# Nanobody variants against the methanogenic corrinoid protein MtbC1

Target, MtbC1 (possibly a single domain of it): MTKEKMLKEIAENLVEMEPENVVKLCNEALNLGILPEEIIDNGLIAGMDEVGKLYEEEEYFVPEVLICADALYAGLDVVKPHITTEDATKPIKVVIGVVQGDTHDIGKIL

Starting nanobody, numbered sequentially along the chain: DVQLVESGGGLVQPGGSLRLSCAASESISGIKSLAWYRQGPGEQRELVAVITSKGRTRYADSVKGRFTISRDNAKNMVYLLMSNLRPEDTAVYYCNRGSRLPWGQGTQVTVSS

Here is the predicted structure of the unmutated complex.
């Protein structure tokens, strides 16, 4: 599986609310030598960007976004230990501050 | 458009249990997300529980370990089993497809001694 296909599948599984598959694919990407930063930026964050579009288009709502965020965090837990200290200047976006029933606070999730 | 109708609310003493039902007018097997919300007196509506088409669930922290959401695709039903009820659980409870649909009438749950 190519790097681009692997990263696309990470993003797609995040969008589809599949945290276990995201974890599996993140581990496979690491085993293939894909950089942790690329997995985060081009897999996990790319997936959350698509979730943001679906939310703006009223295709997804807060319940879906929360489960997608669970998948993001699950993937981050796998990938973060592989980031070197030199890369600490590139902050990892952490989705925090989900307020139940608050549909306009999408920026905190991204 | 699927229609969702809530039922099963009532008056219950603290520590009691209720099962809420949400009847759908059409098949729910393809619906990615079904959810229960509640709105207490003077409060904003809040998400209580979510269940996905693959059976994944997510709960508000205030109800974890006490509430269980489930779905029966064959009967087109979503349930919320509420146990160890507290006065703070007093609210009108609503089910929705995510939060996509207009809100229904809901079902009143009152927890009072």

All structures and changes in binding described here are computational predictions, unconfirmed by measurement.

## Position 58 of CDR2 and the CDR3 loop

Should R58N and G98R be made in the starting nanobody, predicted recognition of the target will deteriorate sharply. Binder R58 lies against target L66, I67 and D70 and forms a salt bridge with D70, while binder G98 only grazes target P63. Asparagine lacks arginine's reach and charge, and R98 adds considerable bulk. Either could matter, as the variant cannot be placed reliably on the target.

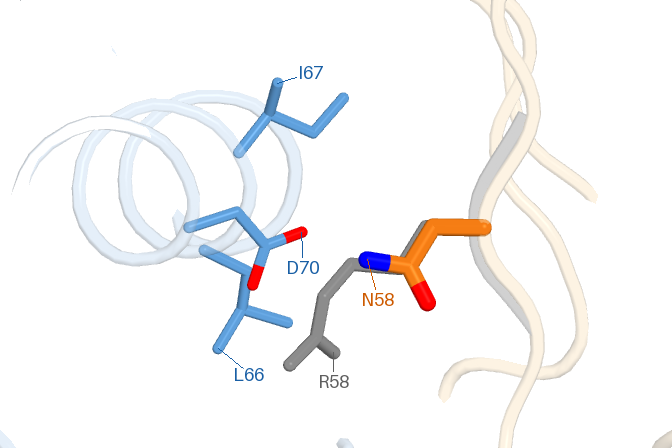
R58N laid onto the earlier pose beside target L66, I67 and D70, with the old side chain gray, the new one orange and target residues blue. Each close-up shows one of several predicted models, with close polar atoms joined by dashes; only those that persist from model to model count as bonds in the text.

Consider next R58L with R100K, a pair predicted to hurt binding. Leucine could suit target L66 and I67 but cannot pair with D70. Lysine keeps the charge of binder R100 but lacks the flat guanidinium group that can stack on aromatic rings such as its contact, target F61. The modelled pose is uncertain.

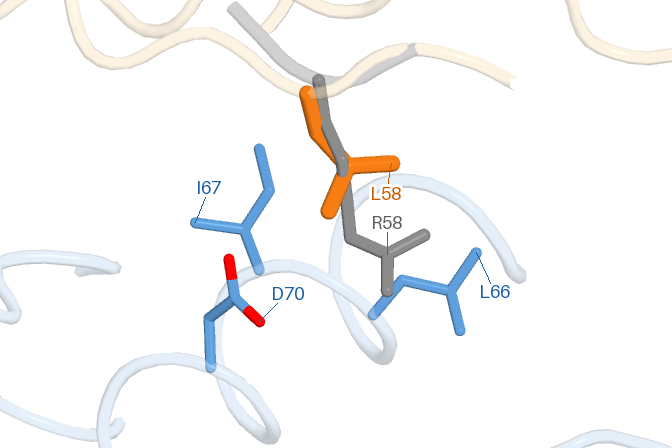
R58L near target L66, I67 and D70.

As long as R58F and S99L are included, the binder is expected to fall far short of the running best. Phenylalanine again removes the charge facing target D70, and leucine enlarges a binder serine that only skims target F61. No dependable pose emerges, but the results so far suggest that hydrophobic bulk cannot replace the salt bridge.

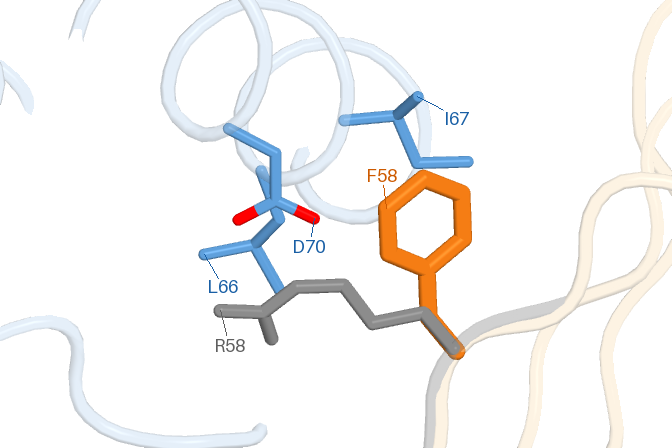
R58F laid onto the earlier pose near target L66, I67 and D70.

G98I with R100L probably leaves the binder holding the target far less tightly in the model. Isoleucine puts a branched side chain near target P63, and leucine replaces the arginine resting on target F61. The binding mode is unresolved, so any benefit from a more hydrophobic CDR3 goes unseen.

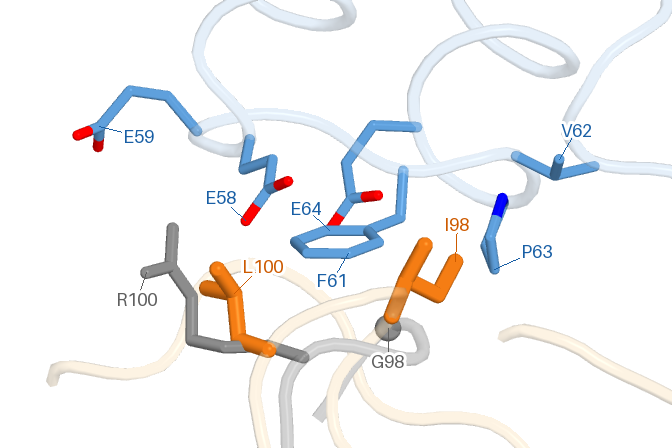
R100L and G98I laid onto the earlier pose beside target E58, E59 and F61 to E64.

The G98R, S99A variant's predicted engagement with the target fades greatly, again without a trustworthy pose. Binder G98 and S99 make only marginal contact, with target P63 and F61 respectively. Since the alanine is a modest change, the likelier explanation is that position 98 needs glycine's small size or backbone freedom.

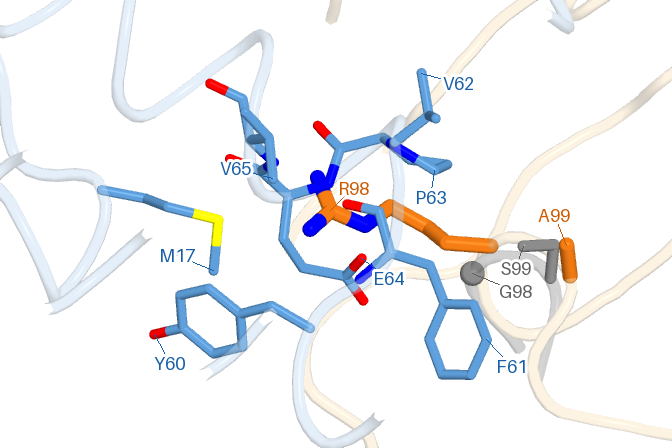
G98R and S99A laid onto the earlier pose near target M17 and Y60 to V65.

## CDR1 and the neighboring loops

With S33A and R58K, the binder is predicted to rank above the running best, which is still the starting sequence. Binder K58 retains the contacts with target L66 and I67 and the salt bridge to D70, consistent with a need for a long, positive side chain. Binder A33 keeps serine's contact with target E64, adds one with P63 and hydrogen-bonds to E64 through its backbone.

Elsewhere, binder R100 now meets target Y55 and hydrogen-bonds to its backbone, and binder L101 reaches target F61. The new contacts at position 33 are suggestive, but neither mutation is tested alone. Both are carried forward in the new running best.

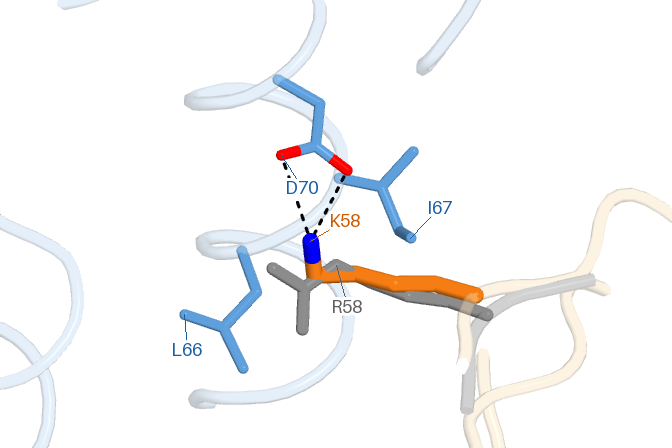
R58K beside target L66, I67 and D70.

Should G98P and S99E be added, recognition of the target is expected to deteriorate. Binder E99 settles against target F61, where serine only brushed V62 and D105, but binder P98 makes no lasting contact. Binder R56 and R100 gain contacts, while A33 loses target P63 and its hydrogen bond, and binder K32 loses target E64. Proline may restrict a loop that needs glycine's flexibility.

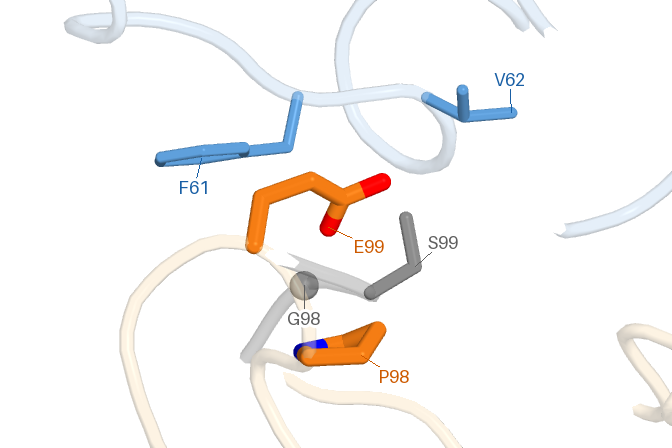
S99E and G98P near target F61 and V62, with the old binder laid onto the new pose.

The next pair, K54L with R97Y, is predicted to hurt binding severely. Binder K54 forms salt bridges with target E16 and E18, whereas leucine merely touches E18. Binder R97 sits at the fringe of target F61 and P63, and tyrosine finds no stable partner. The pose shifts, and binder A33 again loses target P63 and its hydrogen bond. Removing positive charge from a binder facing so acidic a surface is a plausible cause.

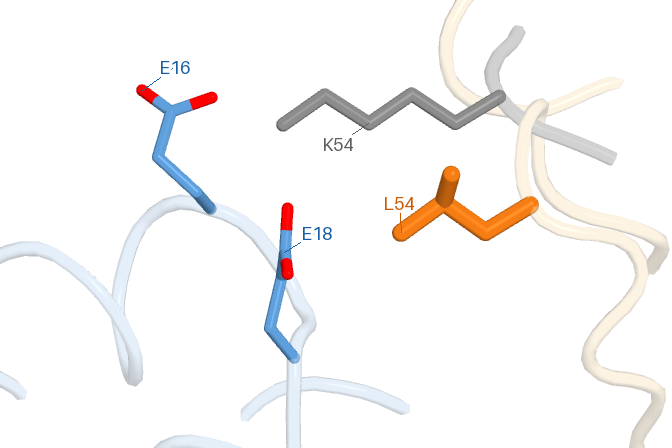
K54L beside target E16 and E18.

As long as A33Q and A35I are present, the binder is computed to underperform the running best by a wide margin. Both binder alanines sit against target P63, and A33 also meets E64. The variant has no reliable pose, perhaps because larger side chains prevent this close approach.

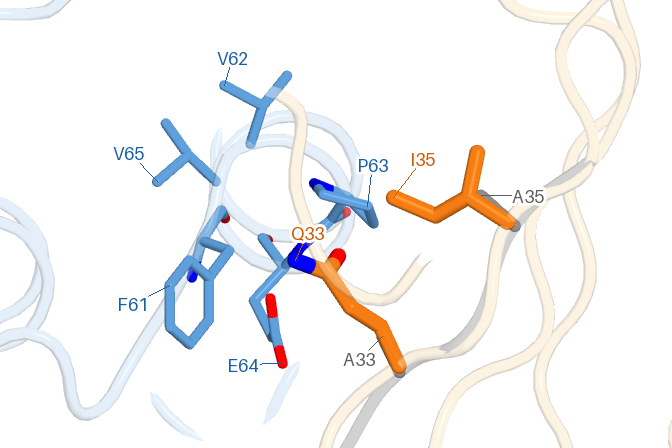
A33Q and A35I laid onto the earlier pose beside target F61 to V65.

K32R with L101H probably leaves the modelled binder attached less tightly. Binder K32 contacts target M17 and E64. Arginine keeps E64 but trades M17 for Y60, a salt bridge with E59 and a hydrogen bond to the E59 backbone. Meanwhile, binder H101 gives up leucine's contact with target F61. The new polar bonds apparently do not repay the lost nonpolar contacts.

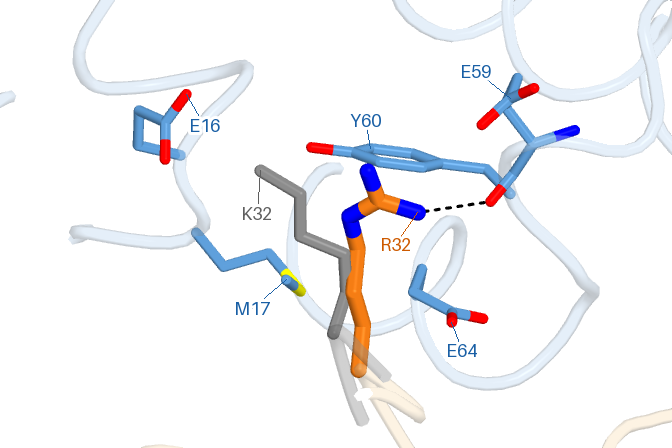
K32R among target E16, M17, E59, Y60 and E64.

The K32I, R56N variant's engagement with the target is predicted to fade steeply. Binder I32 keeps target M17 and E64 and adds Y60, but carries no charge. Binder N56 preserves arginine's hydrogen bond to the target M17 backbone while losing the salt bridges to E18 and E20 and the contact with P19. The hydrogen bond from binder A33 and the hold of binder R100 on target Y55 also disappear. Asparagine seems to offer nothing in exchange for what arginine supplied.

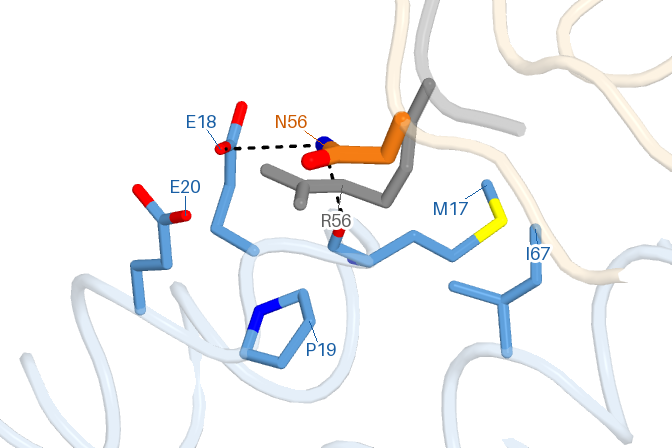
R56N beside target M17, E18, P19, E20 and I67.

## The CDR2 face and position 99

With R56Y and S99E, the binder is predicted to rank far above the running best. Binder Y56 gives up arginine's salt bridges and its bond to target M17, but lies across target P19 and I67 and hydrogen-bonds to D70. A hydroxyl-bearing ring suits this nonpolar patch with an acidic edge. Binder E99 rests against target V62 and hydrogen-bonds to its backbone, where serine made only glancing contact.

Binder T52 also gains target I67, although binder K32 loses its contact with target E64 and A33 its hydrogen bond. S99E fared differently alongside G98P, so either the proline masked its benefit or Y56 supplies much of this gain. Both mutations join S33A and R58K in the running best.

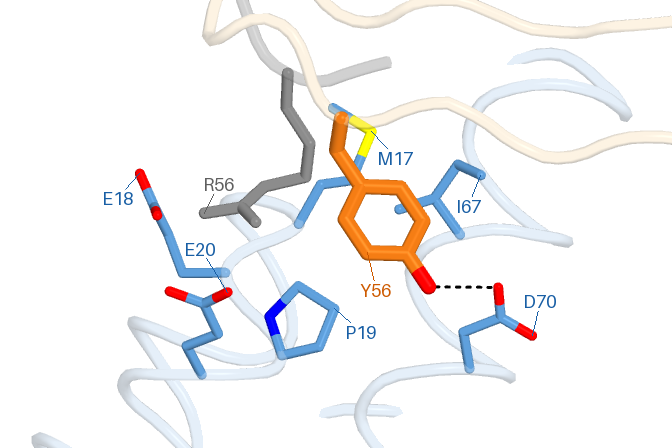
R56Y among target M17, E18, P19, E20, I67 and D70.

Should T52G and E99M be made, predicted recognition will deteriorate greatly. Glycine removes the binder side chain that touches target M17 and I67, and binder K58 also loses I67. Binder M99 abandons target V62 and only grazes D102, presumably because methionine cannot reproduce glutamate's hydrogen bond. Restored contacts from binder K32 and A33 to target E64 do not compensate.

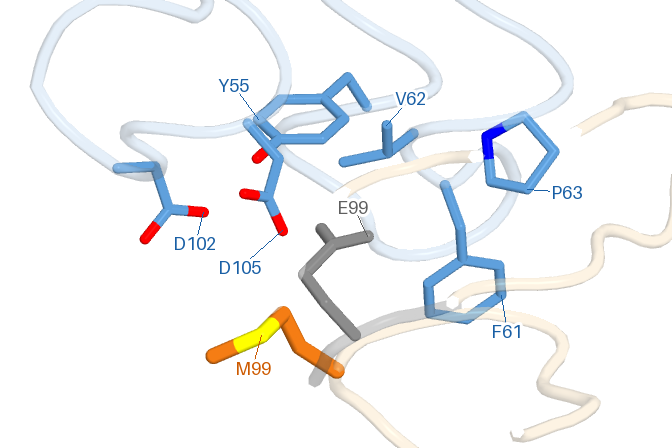
E99M near target Y55, F61, V62, P63, D102 and D105.

Turning to T52V with E99Y, the prediction is that they hurt binding badly. Valine resembles threonine in shape and keeps the contacts with target M17 and I67. Binder Y99 loses target V62 and merely brushes F61 and D102. This points to the loss of glutamate, although a role for the threonine hydroxyl cannot be excluded.

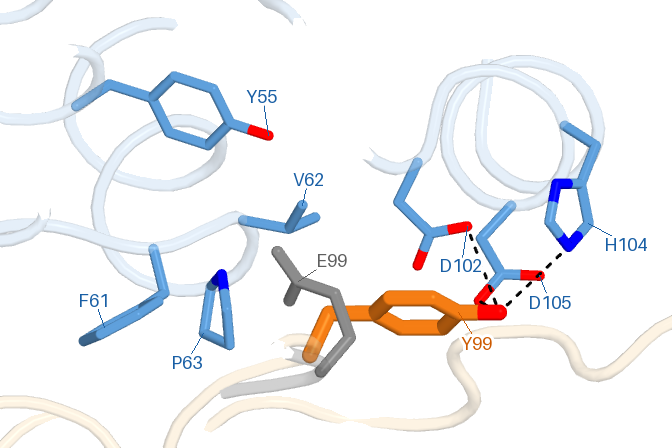
E99Y near target Y55, F61, V62, P63, D102, H104 and D105.

As long as A33V and V50L are included, the binder is expected to trail far behind the running best. Binder V33 keeps target E64 but exchanges P63 for M17 and I67, while binder L50 retains valine's contacts with target P63 and I67. Binder A35 loses target P63, and binder K58 loses I67. The extra volume may hold these neighbors away from the target helix.

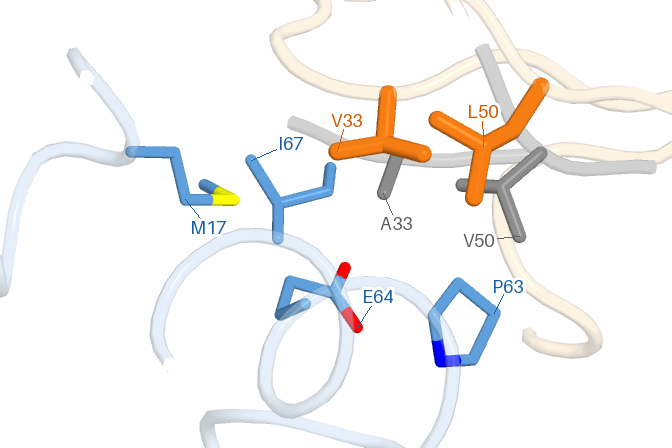
A33V and V50L beside target M17, P63, E64 and I67.

V50Q with T52H probably leaves the binder gripping the target much less tightly in the model. Binder V50 and T52 together cover target M17, P63 and I67. Larger polar side chains would fit this nonpolar surface poorly, though the pose is too uncertain to show how.

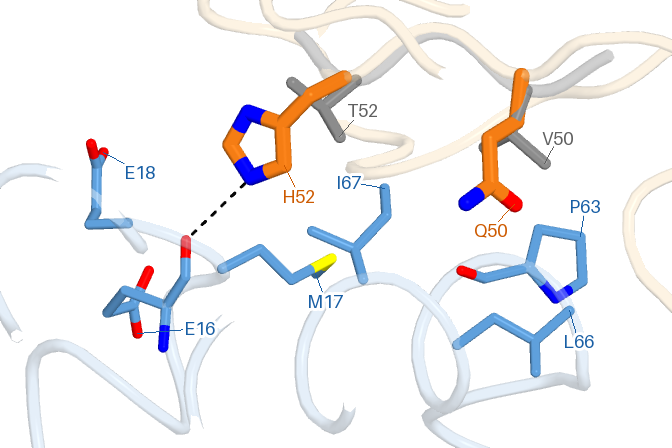
V50Q and T52H near target E16, M17, E18, P63, L66 and I67.

The Y56W, K58T variant's computed engagement with the target fades. Binder W56 keeps tyrosine's contacts and the hydrogen bond to target D70, and extends over target E20 and D70. Binder T58 also hydrogen-bonds to D70 but loses the salt bridge and the contacts with target L66 and I67. Losing the long, positive side chain is the likelier cause, so tryptophan's own merit remains open.

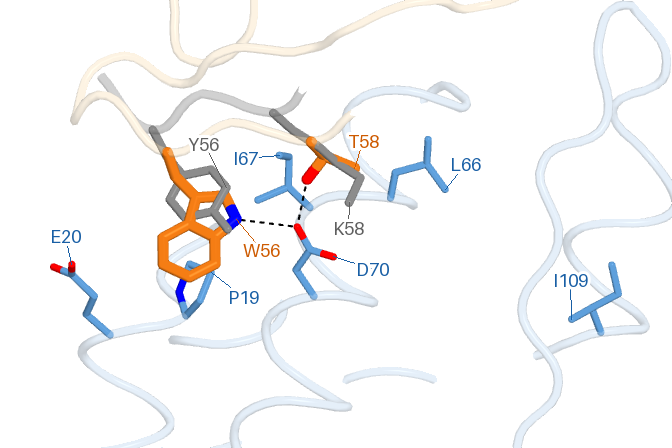
Y56W and K58T among target P19, E20, L66, I67, D70 and I109.

## The interface as a whole

The best design carries S33A, R56Y, R58K and S99E. It is predicted to bind far better than the starting nanobody, and its interface is modelled with confidence.

Its sequence: DVQLVESGGGLVQPGGSLRLSCAASESISGIKALAWYRQGPGEQRELVAVITSKGYTKYADSVKGRFTISRDNAKNMVYLLMSNLRPEDTAVYYCNRGERLPWGQGTQVTVSS

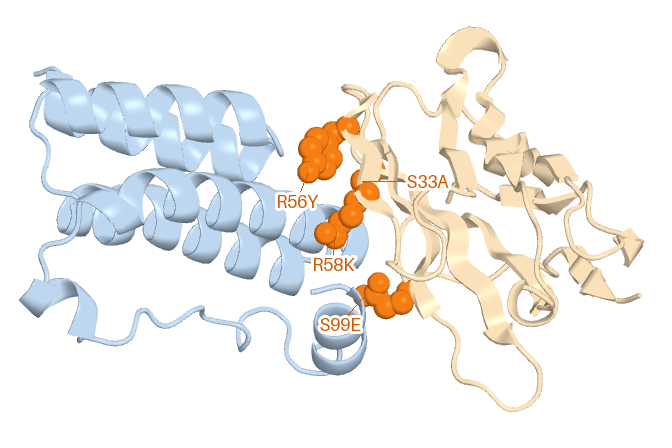
The whole final complex, with the target pale blue, the binder pale orange and side chains that differ from the start shown as orange spheres.

The predictions favor a close, compact fit over target P63 and I67, with alanine at binder positions 33 and 35, valine at 50 and threonine at 52. Next to this patch, they favor a long, positive side chain at binder 58 to span target L66 and I67 and pair with D70, and tyrosine at binder 56 to cover target P19 and I67 and hydrogen-bond to D70. Binder K32 and K54 supply positive charge for target E16 and E18, with K32 also touching M17.

In CDR3, the favored arrangement is glycine at 98, glutamate at 99 against target V62, R100 against target Y55 and F61, and L101 against F61. The untested framework residue L47 adds a contact with target I109.

Because every variant changes a pair of residues, these preferences are inferences. They argue against enlarging the small residues facing target P63, replacing binder G98, putting a hydrophobic residue at binder 99, or removing the positive charge opposite target D70 and E18.